Interviewer: The surface this nanobody covers spans loops, helices and strands of a SnoaL-like protein from Pseudonocardiaceae, and mixes nonpolar patches with charged residues.

The target sequence is: MVLDATTRTELLDLYGRYAQAIDANDGDRWIECWLPEATFVPGVGAATAGRPIVGHAQLRSFAERRPDDYPRARILTTNHTFEQASDHIAGRCYGLVVDVGGDRPELAAHVVYHDEIVRYEGRWCFRARRPEADVEHRRRS

The starting nanobody is: DVQLQESGGGLVQAGGSLRLSCAASGSILDFLTVGWWRQAPGKEREFVARIVGGYYIVLADSVKGRFTISIDSAENTLALQMNRLKPEDTAVYYCFAYFFEDYWGQGTQVTVSS

Predicted structure:
């Protein structure tokens, strides 16, 4: 089923608020993007093997460390698609991590996110976010 | 429980190179941060290098241009390539991992003679 334009606009706003909040070290606004029991697998590479961050307490701790862990990183997302699943909206997008610490911005990483998004207390929230599995597995005969 | 084991330390002359390795009992990519710290006799442990999220590299200013940190996911190891070593690099080097708790290896001695 194709999502209507209003819903798609609201979902894109969620992604924008997410990125701006985490990059601004605004943990309170970033936490508002997540269900209380949401799961987040950060990073790239062996995505499905990664250990999830679970719940607001761990998510908040992750956000608090971000200025030290990723001192000059900015996250951008693009190429968003959304599909209605049985109990959530399935989101897929490209994530780009840009390092802005040098003379010019440099691409630090590319990731494909798979997201589960649900309506919670009148707003869209992530239930889960994980990176896509390593592309190398697609070349197996 | 997480176990980290360093190897590759030893004695080397100034200007030489060493490669340290750290093996983890679980997947190295399960951690939010992995890295290397070092401690010289009589000094506090100091940061050397880290990888965050499996991709984002931070190096201490004192080792930039000389040290390289990497993950070998096939071997499940964290590596530190140390080039152009100086006597000031002499220390015990510790593998470090973080996932809401700190995990440390036992350390490996690196000695750089003048």
């Amino acid at each position: 089923m194709v999502l209507d334009a209003t819903t798609r606009t609201e979902l894109l706003d969620l992604y924008g608020r997410y990125a701006q909040a985490i990059d601004a070290n605004d943990g309170d606004r970033w936490i508002e993007c997540w269900l209380p029991e949401a799961t987040f697998v950060p990073g790239v590479g062996a995505a499905t093997a990664g250990r999830p961050i679970v719940g607001h307490a761990q998510l908040r701790s992750f956000a608090e460390r971000r200025p030290d862990d990723y001192p000059r990183a900015r996250i951008l997302t693009t190429n968003h698609t959304f599909e209605q699943a049985s109990d959530h909206i399935a989101g897929r997008c490209y994530g780009l991590v840009v390092d802005v610490g040098g003379d010019r911005p440099e691409l630090a990483a590319h990731v494909v996110y798979h997201d589960e998004i649900v309506r919670y207390e009148g707003r869209w929230c992530f239930r889960a976010r994980r990176p896509e599995a390593d592309v190398e597995h697609r070349r197996r005969s | 429980d997480v176990q980290l084991q360093e190897s590759g330390g030893g004695l080397v002359q100034a200007g030489g190179s060493l490669r340290l390795s750290c093996a983890a009992s679980g997947s190295i990519l399960d951690f939010l941060t992995v890295g290397w710290w070092r401690q010289a006799p009589g000094k506090e442990r100091e940061f050397v290098a880290r990888i965050v999220g499996g991709y984002y590299i931070v190096l201490a200013d004192s080792v930039k241009g000389r040290f390289t940190i990497s993950i070998d996911s096939a071997e499940n190891t964290l590596a530190l390539q140390m080039n152009r070593l100086k006597p000031e690099d002499t220390a015990v080097y510790y593998c470090f991992a973080y996932f809401f708790e700190d995990y440390w290896g036992q350390g490996t001695q690196v000695t750089v003679s003048s």

How do the two meet?

Designer: Through all three of the binder's recognition loops. CDR1 lies against target P42, R51, I53 and F62, while CDR3 meets target R51, I53 and the helix carrying Q58, S61 and R65. CDR2 covers target G43, V44, the stretch from D68 to A73 and nearby strand residues. Numbering runs sequentially along each chain, without an antibody scheme. None of these binders has been made or assayed, so structures and binding effects alike are predictions.

Interviewer: The starting nanobody is the current lead. What does T33→R in its CDR1 do?

Designer: Predicted affinity falls sharply. The threonine only grazes target R65 and D69. Arginine forms a salt bridge with D69 but also brings its positive charge close to R65, and that repulsion, perhaps with the added bulk, seems to outweigh the new pairing.

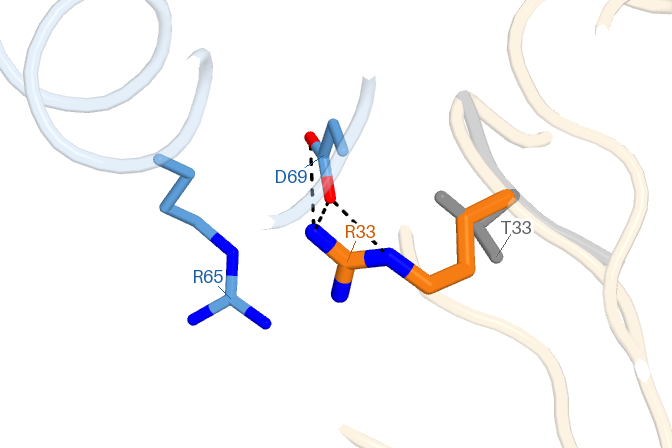
T33→R, with the old side chain in gray, the new one in orange and target R65 and D69 in blue. These views use one predicted model apiece and draw its polar contacts as dashes; some don't hold up in repeat predictions, and the text doesn't count them.

Interviewer: What about Y55→L in CDR2?

Designer: There is a large fall in predicted affinity. Tyrosine rests against target G43, V44, Y70, V97, A108 and A109, whereas leucine keeps only G43, V44 and A109. Binder R50 gains a salt bridge with target D69, apparently too little to offset the lost packing.

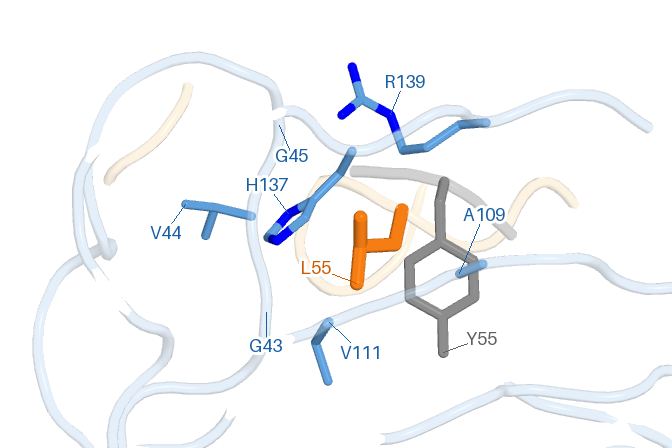
Y55→L, with target residues including G43, V44 and A109.

Interviewer: And R50→M, in the same loop?

Designer: Predicted affinity falls steeply. The arginine donates a hydrogen bond to the backbone of target D68, which methionine's side chain cannot do. That may be the cause, but the methionine cannot be placed reliably, so its contacts are unknown.

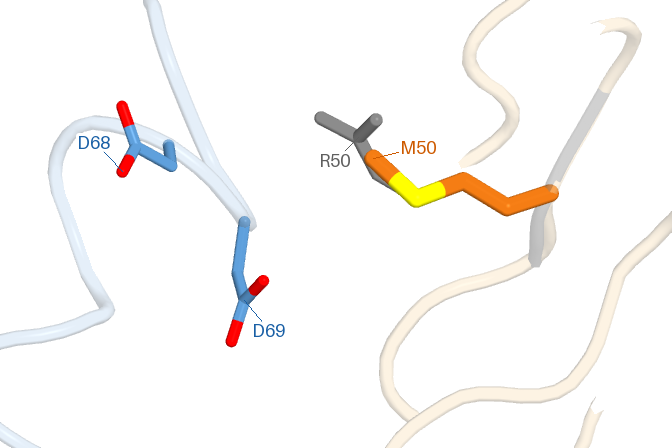
R50→M laid onto the earlier design's pose, beside target D68 and D69.

Interviewer: How does the design with D30→S in CDR1 fare?

Designer: Predicted affinity holds about level, and the substitution is not kept. Aspartate and serine both lie against target R51, which suggests that this contact does not depend on a negative charge.

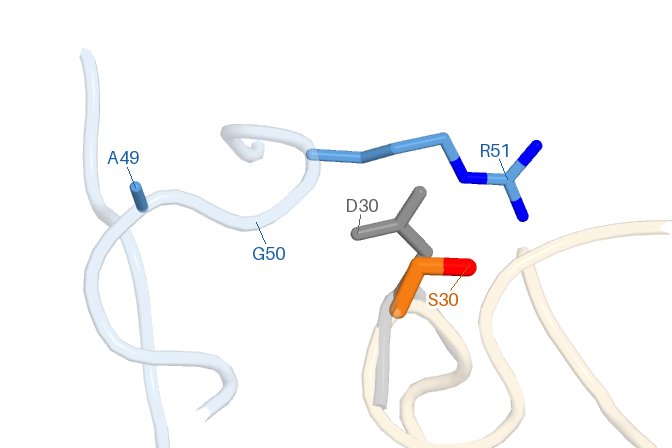
D30→S beside target A49, G50 and R51.

Interviewer: What happens with Y56→N in CDR2?

Designer: It makes predicted affinity fall a long way. The tyrosine nestles against target Y70, P71, A73 and A108, and hydrogen bonds to D99 and the backbone of R72. Where asparagine would settle is uncertain, but it is probably too short to provide both the packing and the bonds.

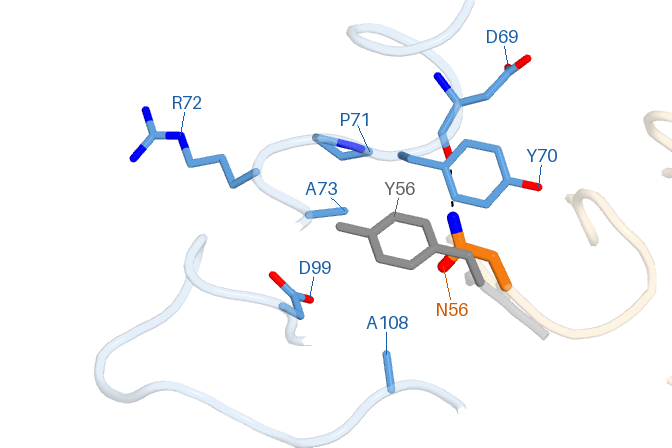
Y56→N among target Y70, P71, R72, A73, D99 and A108.

Interviewer: Back at binder position 55, what does Y55→R give?

Designer: A steep fall in predicted affinity. The arginine has no dependable modelled position. The tyrosine it replaces sits among largely nonpolar target residues such as V44, V97 and A109, so a flexible, charged side chain is plausibly a poor match.

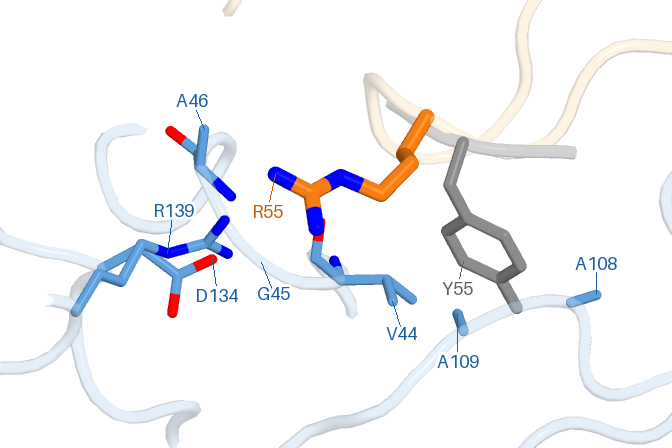
Y55→R, with target residues including V44, A108, A109 and R139.

Interviewer: And arginine next door, Y56→R?

Designer: Predicted affinity falls, though less than with asparagine. Arginine still lies along target Y70 and P71 and finds a hydrogen bond to the D69 backbone, which may soften the loss. It gives up tyrosine's bonds to target R72 and D99 and its packing with A73 and A108. Binder L32 also loses touch with target P42, and binder Y55 with target V97.

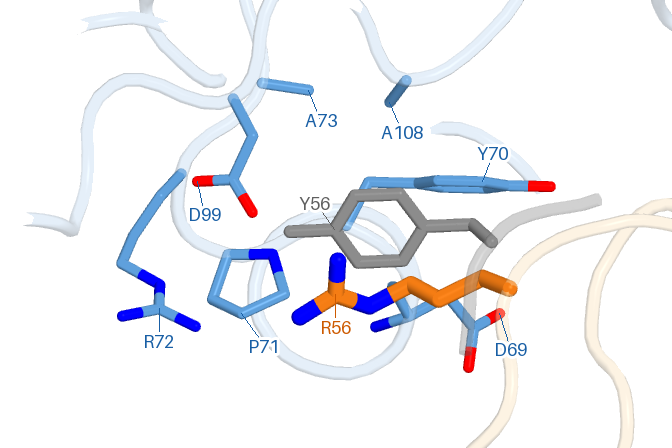
Y56→R, with target residues including D69, Y70, P71 and D99.

Interviewer: What does L29→T do in CDR1?

Designer: Predicted affinity rises, and this design becomes the current lead. Leucine only brushes target A46, while threonine settles against both A46 and A47. The shorter side chain may fit more easily beside these small helical residues.

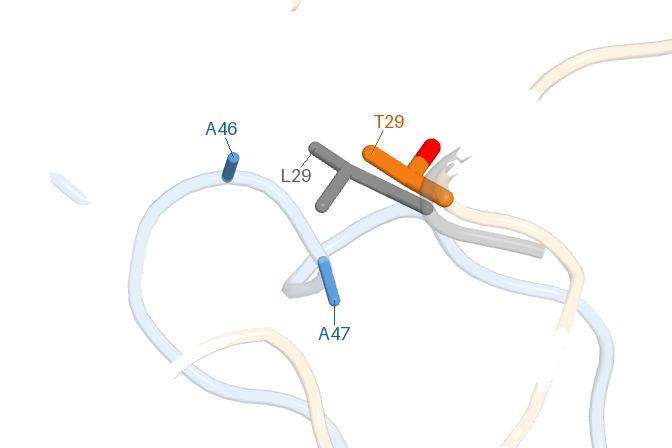
L29→T beside target A46 and A47.

Interviewer: With T29 carried forward, what comes of R50→K in CDR2?

Designer: A rise in predicted affinity, so the current lead now carries T29 and K50. Lysine keeps the hydrogen bond to the target D68 backbone and adds a salt bridge with D69. Taken with the methionine result, this suggests that the acidic spot favors a positive hydrogen bond donor, with lysine fitting better than arginine. The gain comes despite binder T29 losing its packing with target A46, and binder D30 and G53 losing hydrogen bonds to the backbones of target R51 and V44, respectively.

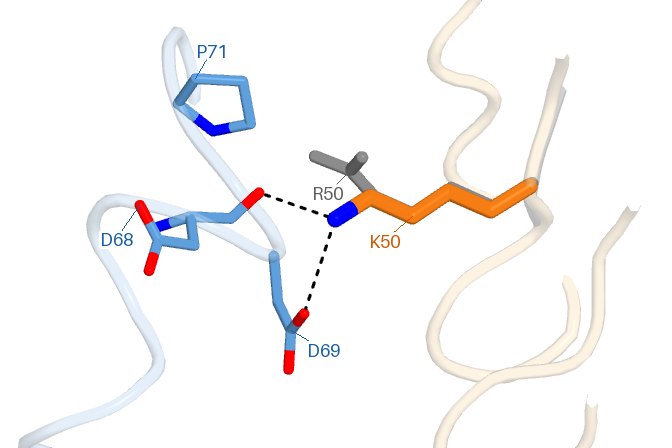
R50→K beside target D68, D69 and P71.

Interviewer: How does a larger ring, Y55→W, compare with that lead?

Designer: Predicted affinity falls heavily. Tryptophan touches the same target residues as tyrosine does in the current lead: V44, Y70, V97, A108 and A109. However, neighboring binder Y56 loses its packing with target A73 and D99 and its hydrogen bond to D99. The bigger ring may be nudging its neighbor out of place.

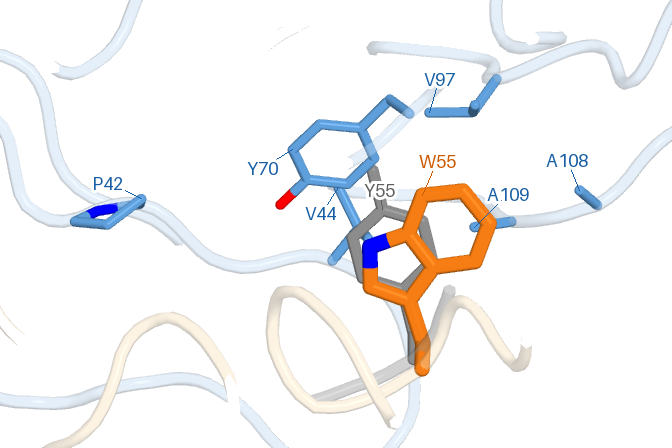
Y55→W among target V44, Y70, V97, A108 and A109.

Interviewer: And Y55→F, which removes the hydroxyl?

Designer: Here too, predicted affinity falls sharply. Phenylalanine keeps most of the packing, losing target A108 and picking up G43. The hydroxyl appears to matter, but no hydrogen bond is modelled for it, and the contacts do not explain so large a fall.

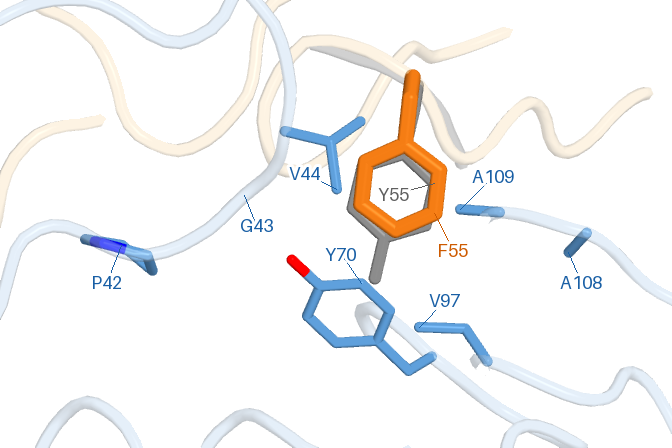
Y55→F among target G43, V44, Y70, V97, A108 and A109.

Interviewer: Over in CDR3, what is the effect of F100→R?

Designer: Predicted affinity falls far below the current lead's. Phenylalanine lies across target I53, Q58 and S61, where a loop runs beside a helix. Arginine's placement is unresolved, so it is only an inference that this patch prefers a flat, uncharged ring.

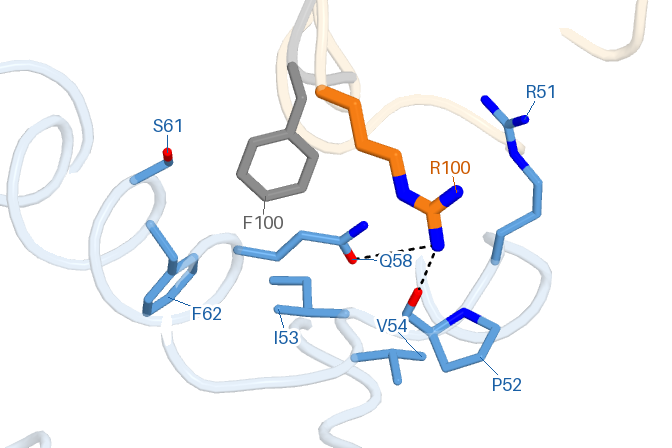
F100→R, with target residues including I53, Q58 and S61.

Interviewer: What about an acidic residue in CDR2, Y55→D?

Designer: The fall in predicted affinity is large. Of tyrosine's partners, aspartate retains only target V44, and binder Y56 loses its bond to the target R72 backbone and its packing with D99. A short carboxylate probably leaves the nonpolar patch uncovered and is costly to pull away from water.

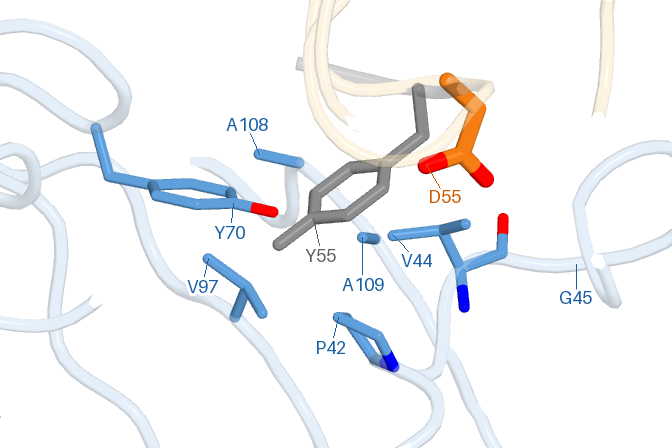
Y55→D among target V44, Y70, V97, A108 and A109.

Interviewer: And the flexible, nonpolar substitution Y55→M?

Designer: Predicted affinity again falls steeply. Methionine reaches target V44 and A109 but misses Y70, V97 and A108. Binder Y56 and V58 both come away from target P71, and Y56 loses its bond to the target R72 backbone. As with leucine, being nonpolar does not seem to be enough without tyrosine's shape.

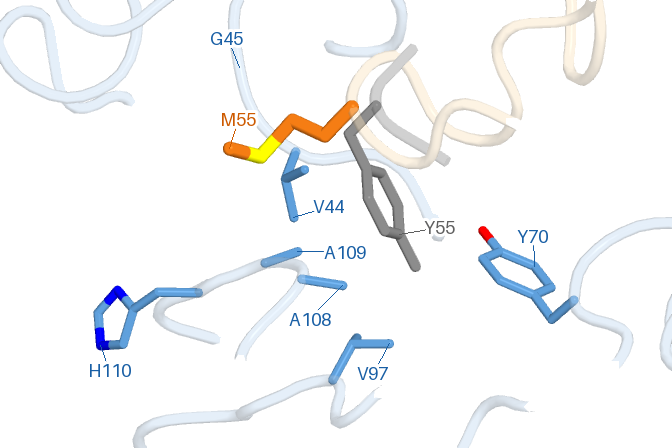
Y55→M among target V44, Y70, V97, A108 and A109.

Interviewer: One residue earlier in CDR2, how does G54→Y turn out?

Designer: Predicted affinity falls by a wide margin. The glycine has no consistent contact with the target, and tyrosine merely skims target G43, V44, G50 and R51. Meanwhile binder Y56 loses its bond to the target R72 backbone. Glycine may allow a loop shape that positions its neighbors, so a residue can matter without touching the target.

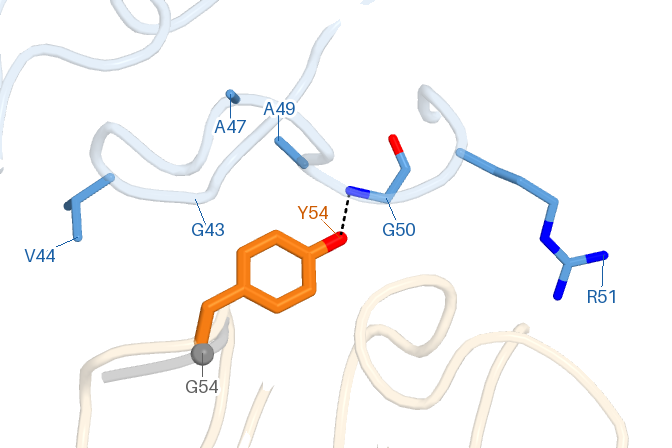
G54→Y, with target residues including G43, V44, G50 and R51.

Interviewer: What if T29→L restores the original CDR1 residue?

Designer: Predicted affinity is essentially unchanged, and T29 stays. In the current lead, threonine only grazes target A47 and G50, and leucine makes no lasting contact. Threonine's packing with target A46 disappears once binder K50 is present, which may be why its earlier advantage no longer shows.

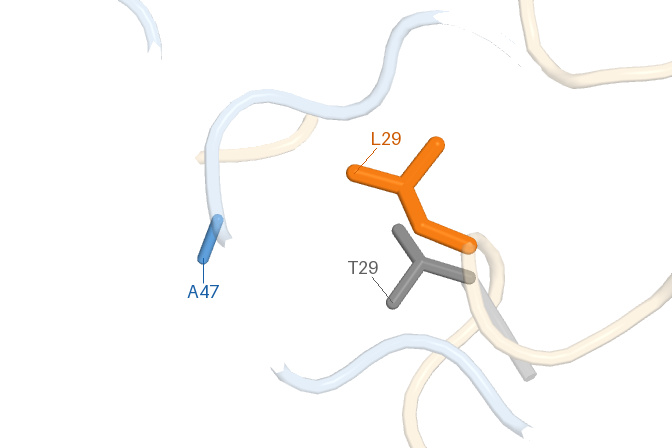
T29→L beside target A47.

Interviewer: What does V52→M do in CDR2?

Designer: It brings a large fall in predicted affinity. Like valine, methionine rests against target D69 and Y70, and the backbone of binder G53 gains a hydrogen bond to target Y70. But binder Y56 and V58 both lose contact with target P71, as though the longer side chain props that part of the loop away.

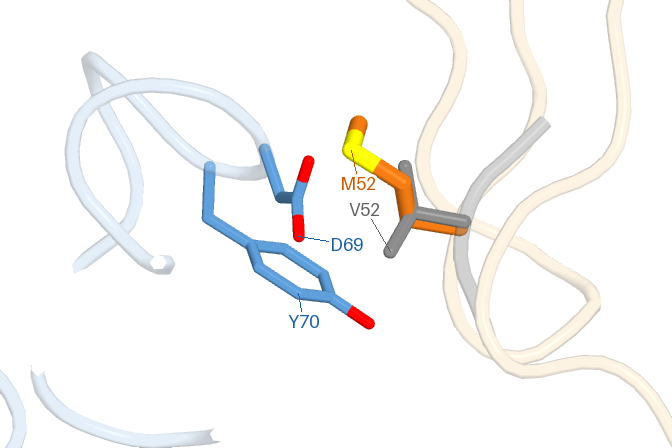
V52→M beside target D69 and Y70.

Interviewer: And V52→A at the same position?

Designer: Predicted affinity rises, making this the current lead. Alanine keeps the packing with target D69 and Y70. Binder T33 now touches and hydrogen bonds to target D69, and the binder G53 backbone bonds to target Y70. Methionine also gains that G53 bond, so the likelier advantage is that a small side chain lets T33 close in while the contacts with target P71 survive.

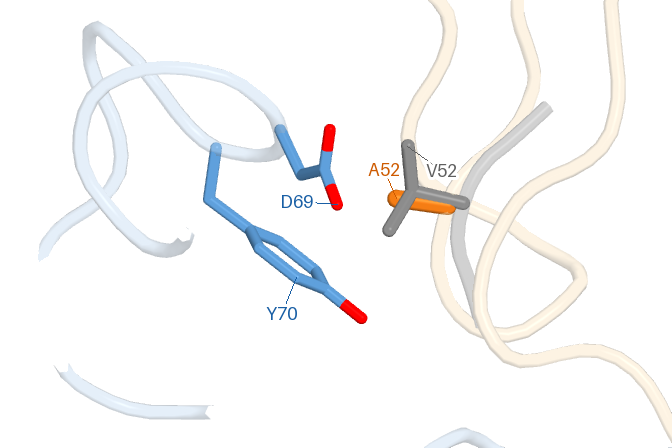
V52→A beside target D69 and Y70.

Interviewer: Which design is best overall?

Designer: The one with L29→T + R50→K + V52→A. Its predicted affinity is far above the starting nanobody's, and its interface is modelled with confidence.

Its sequence is: DVQLQESGGGLVQAGGSLRLSCAASGSITDFLTVGWWRQAPGKEREFVAKIAGGYYIVLADSVKGRFTISIDSAENTLALQMNRLKPEDTAVYYCFAYFFEDYWGQGTQVTVSS

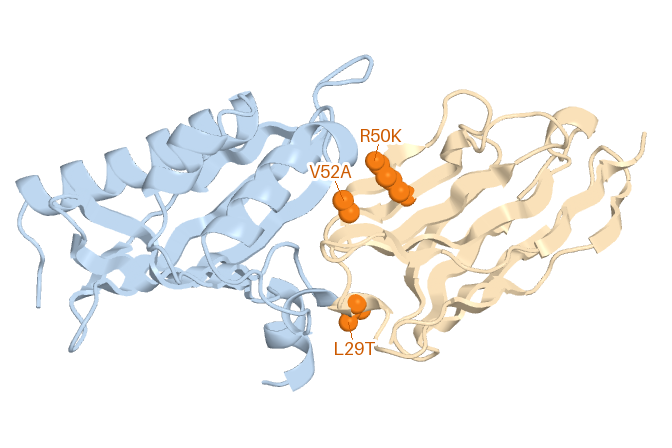
The whole final complex, with the target in pale blue, the binder in pale orange and the side chains of L29→T + R50→K + V52→A as orange spheres.

Interviewer: So what does this target want from a binder?

Designer: The predictions favor a CDR2 built around two tyrosines. Binder Y55 covers the patch around target V44, Y70 and V97, where even phenylalanine and tryptophan are poor replacements. Binder Y56 combines packing around target P71 with hydrogen bonds to D99 and the R72 backbone. Around them, the favored binder residues are lysine at 50 for target D68 and D69, a small alanine at 52 and glycine at 54.

Outside CDR2, the predictions favor threonine at binder position 33 and phenylalanine at 100 over arginine at either. Position 30 accepts aspartate or serine, and threonine's benefit at 29 depends on the rest of the design. Binder L32, V58, Y98 and F99 also form part of the interface, though their preferences are unexplored. The changes to avoid, on these predictions, are adding bulk at 52 or 54, removing the charge at 50, placing a positive charge beside target R65, and disturbing either CDR2 tyrosine.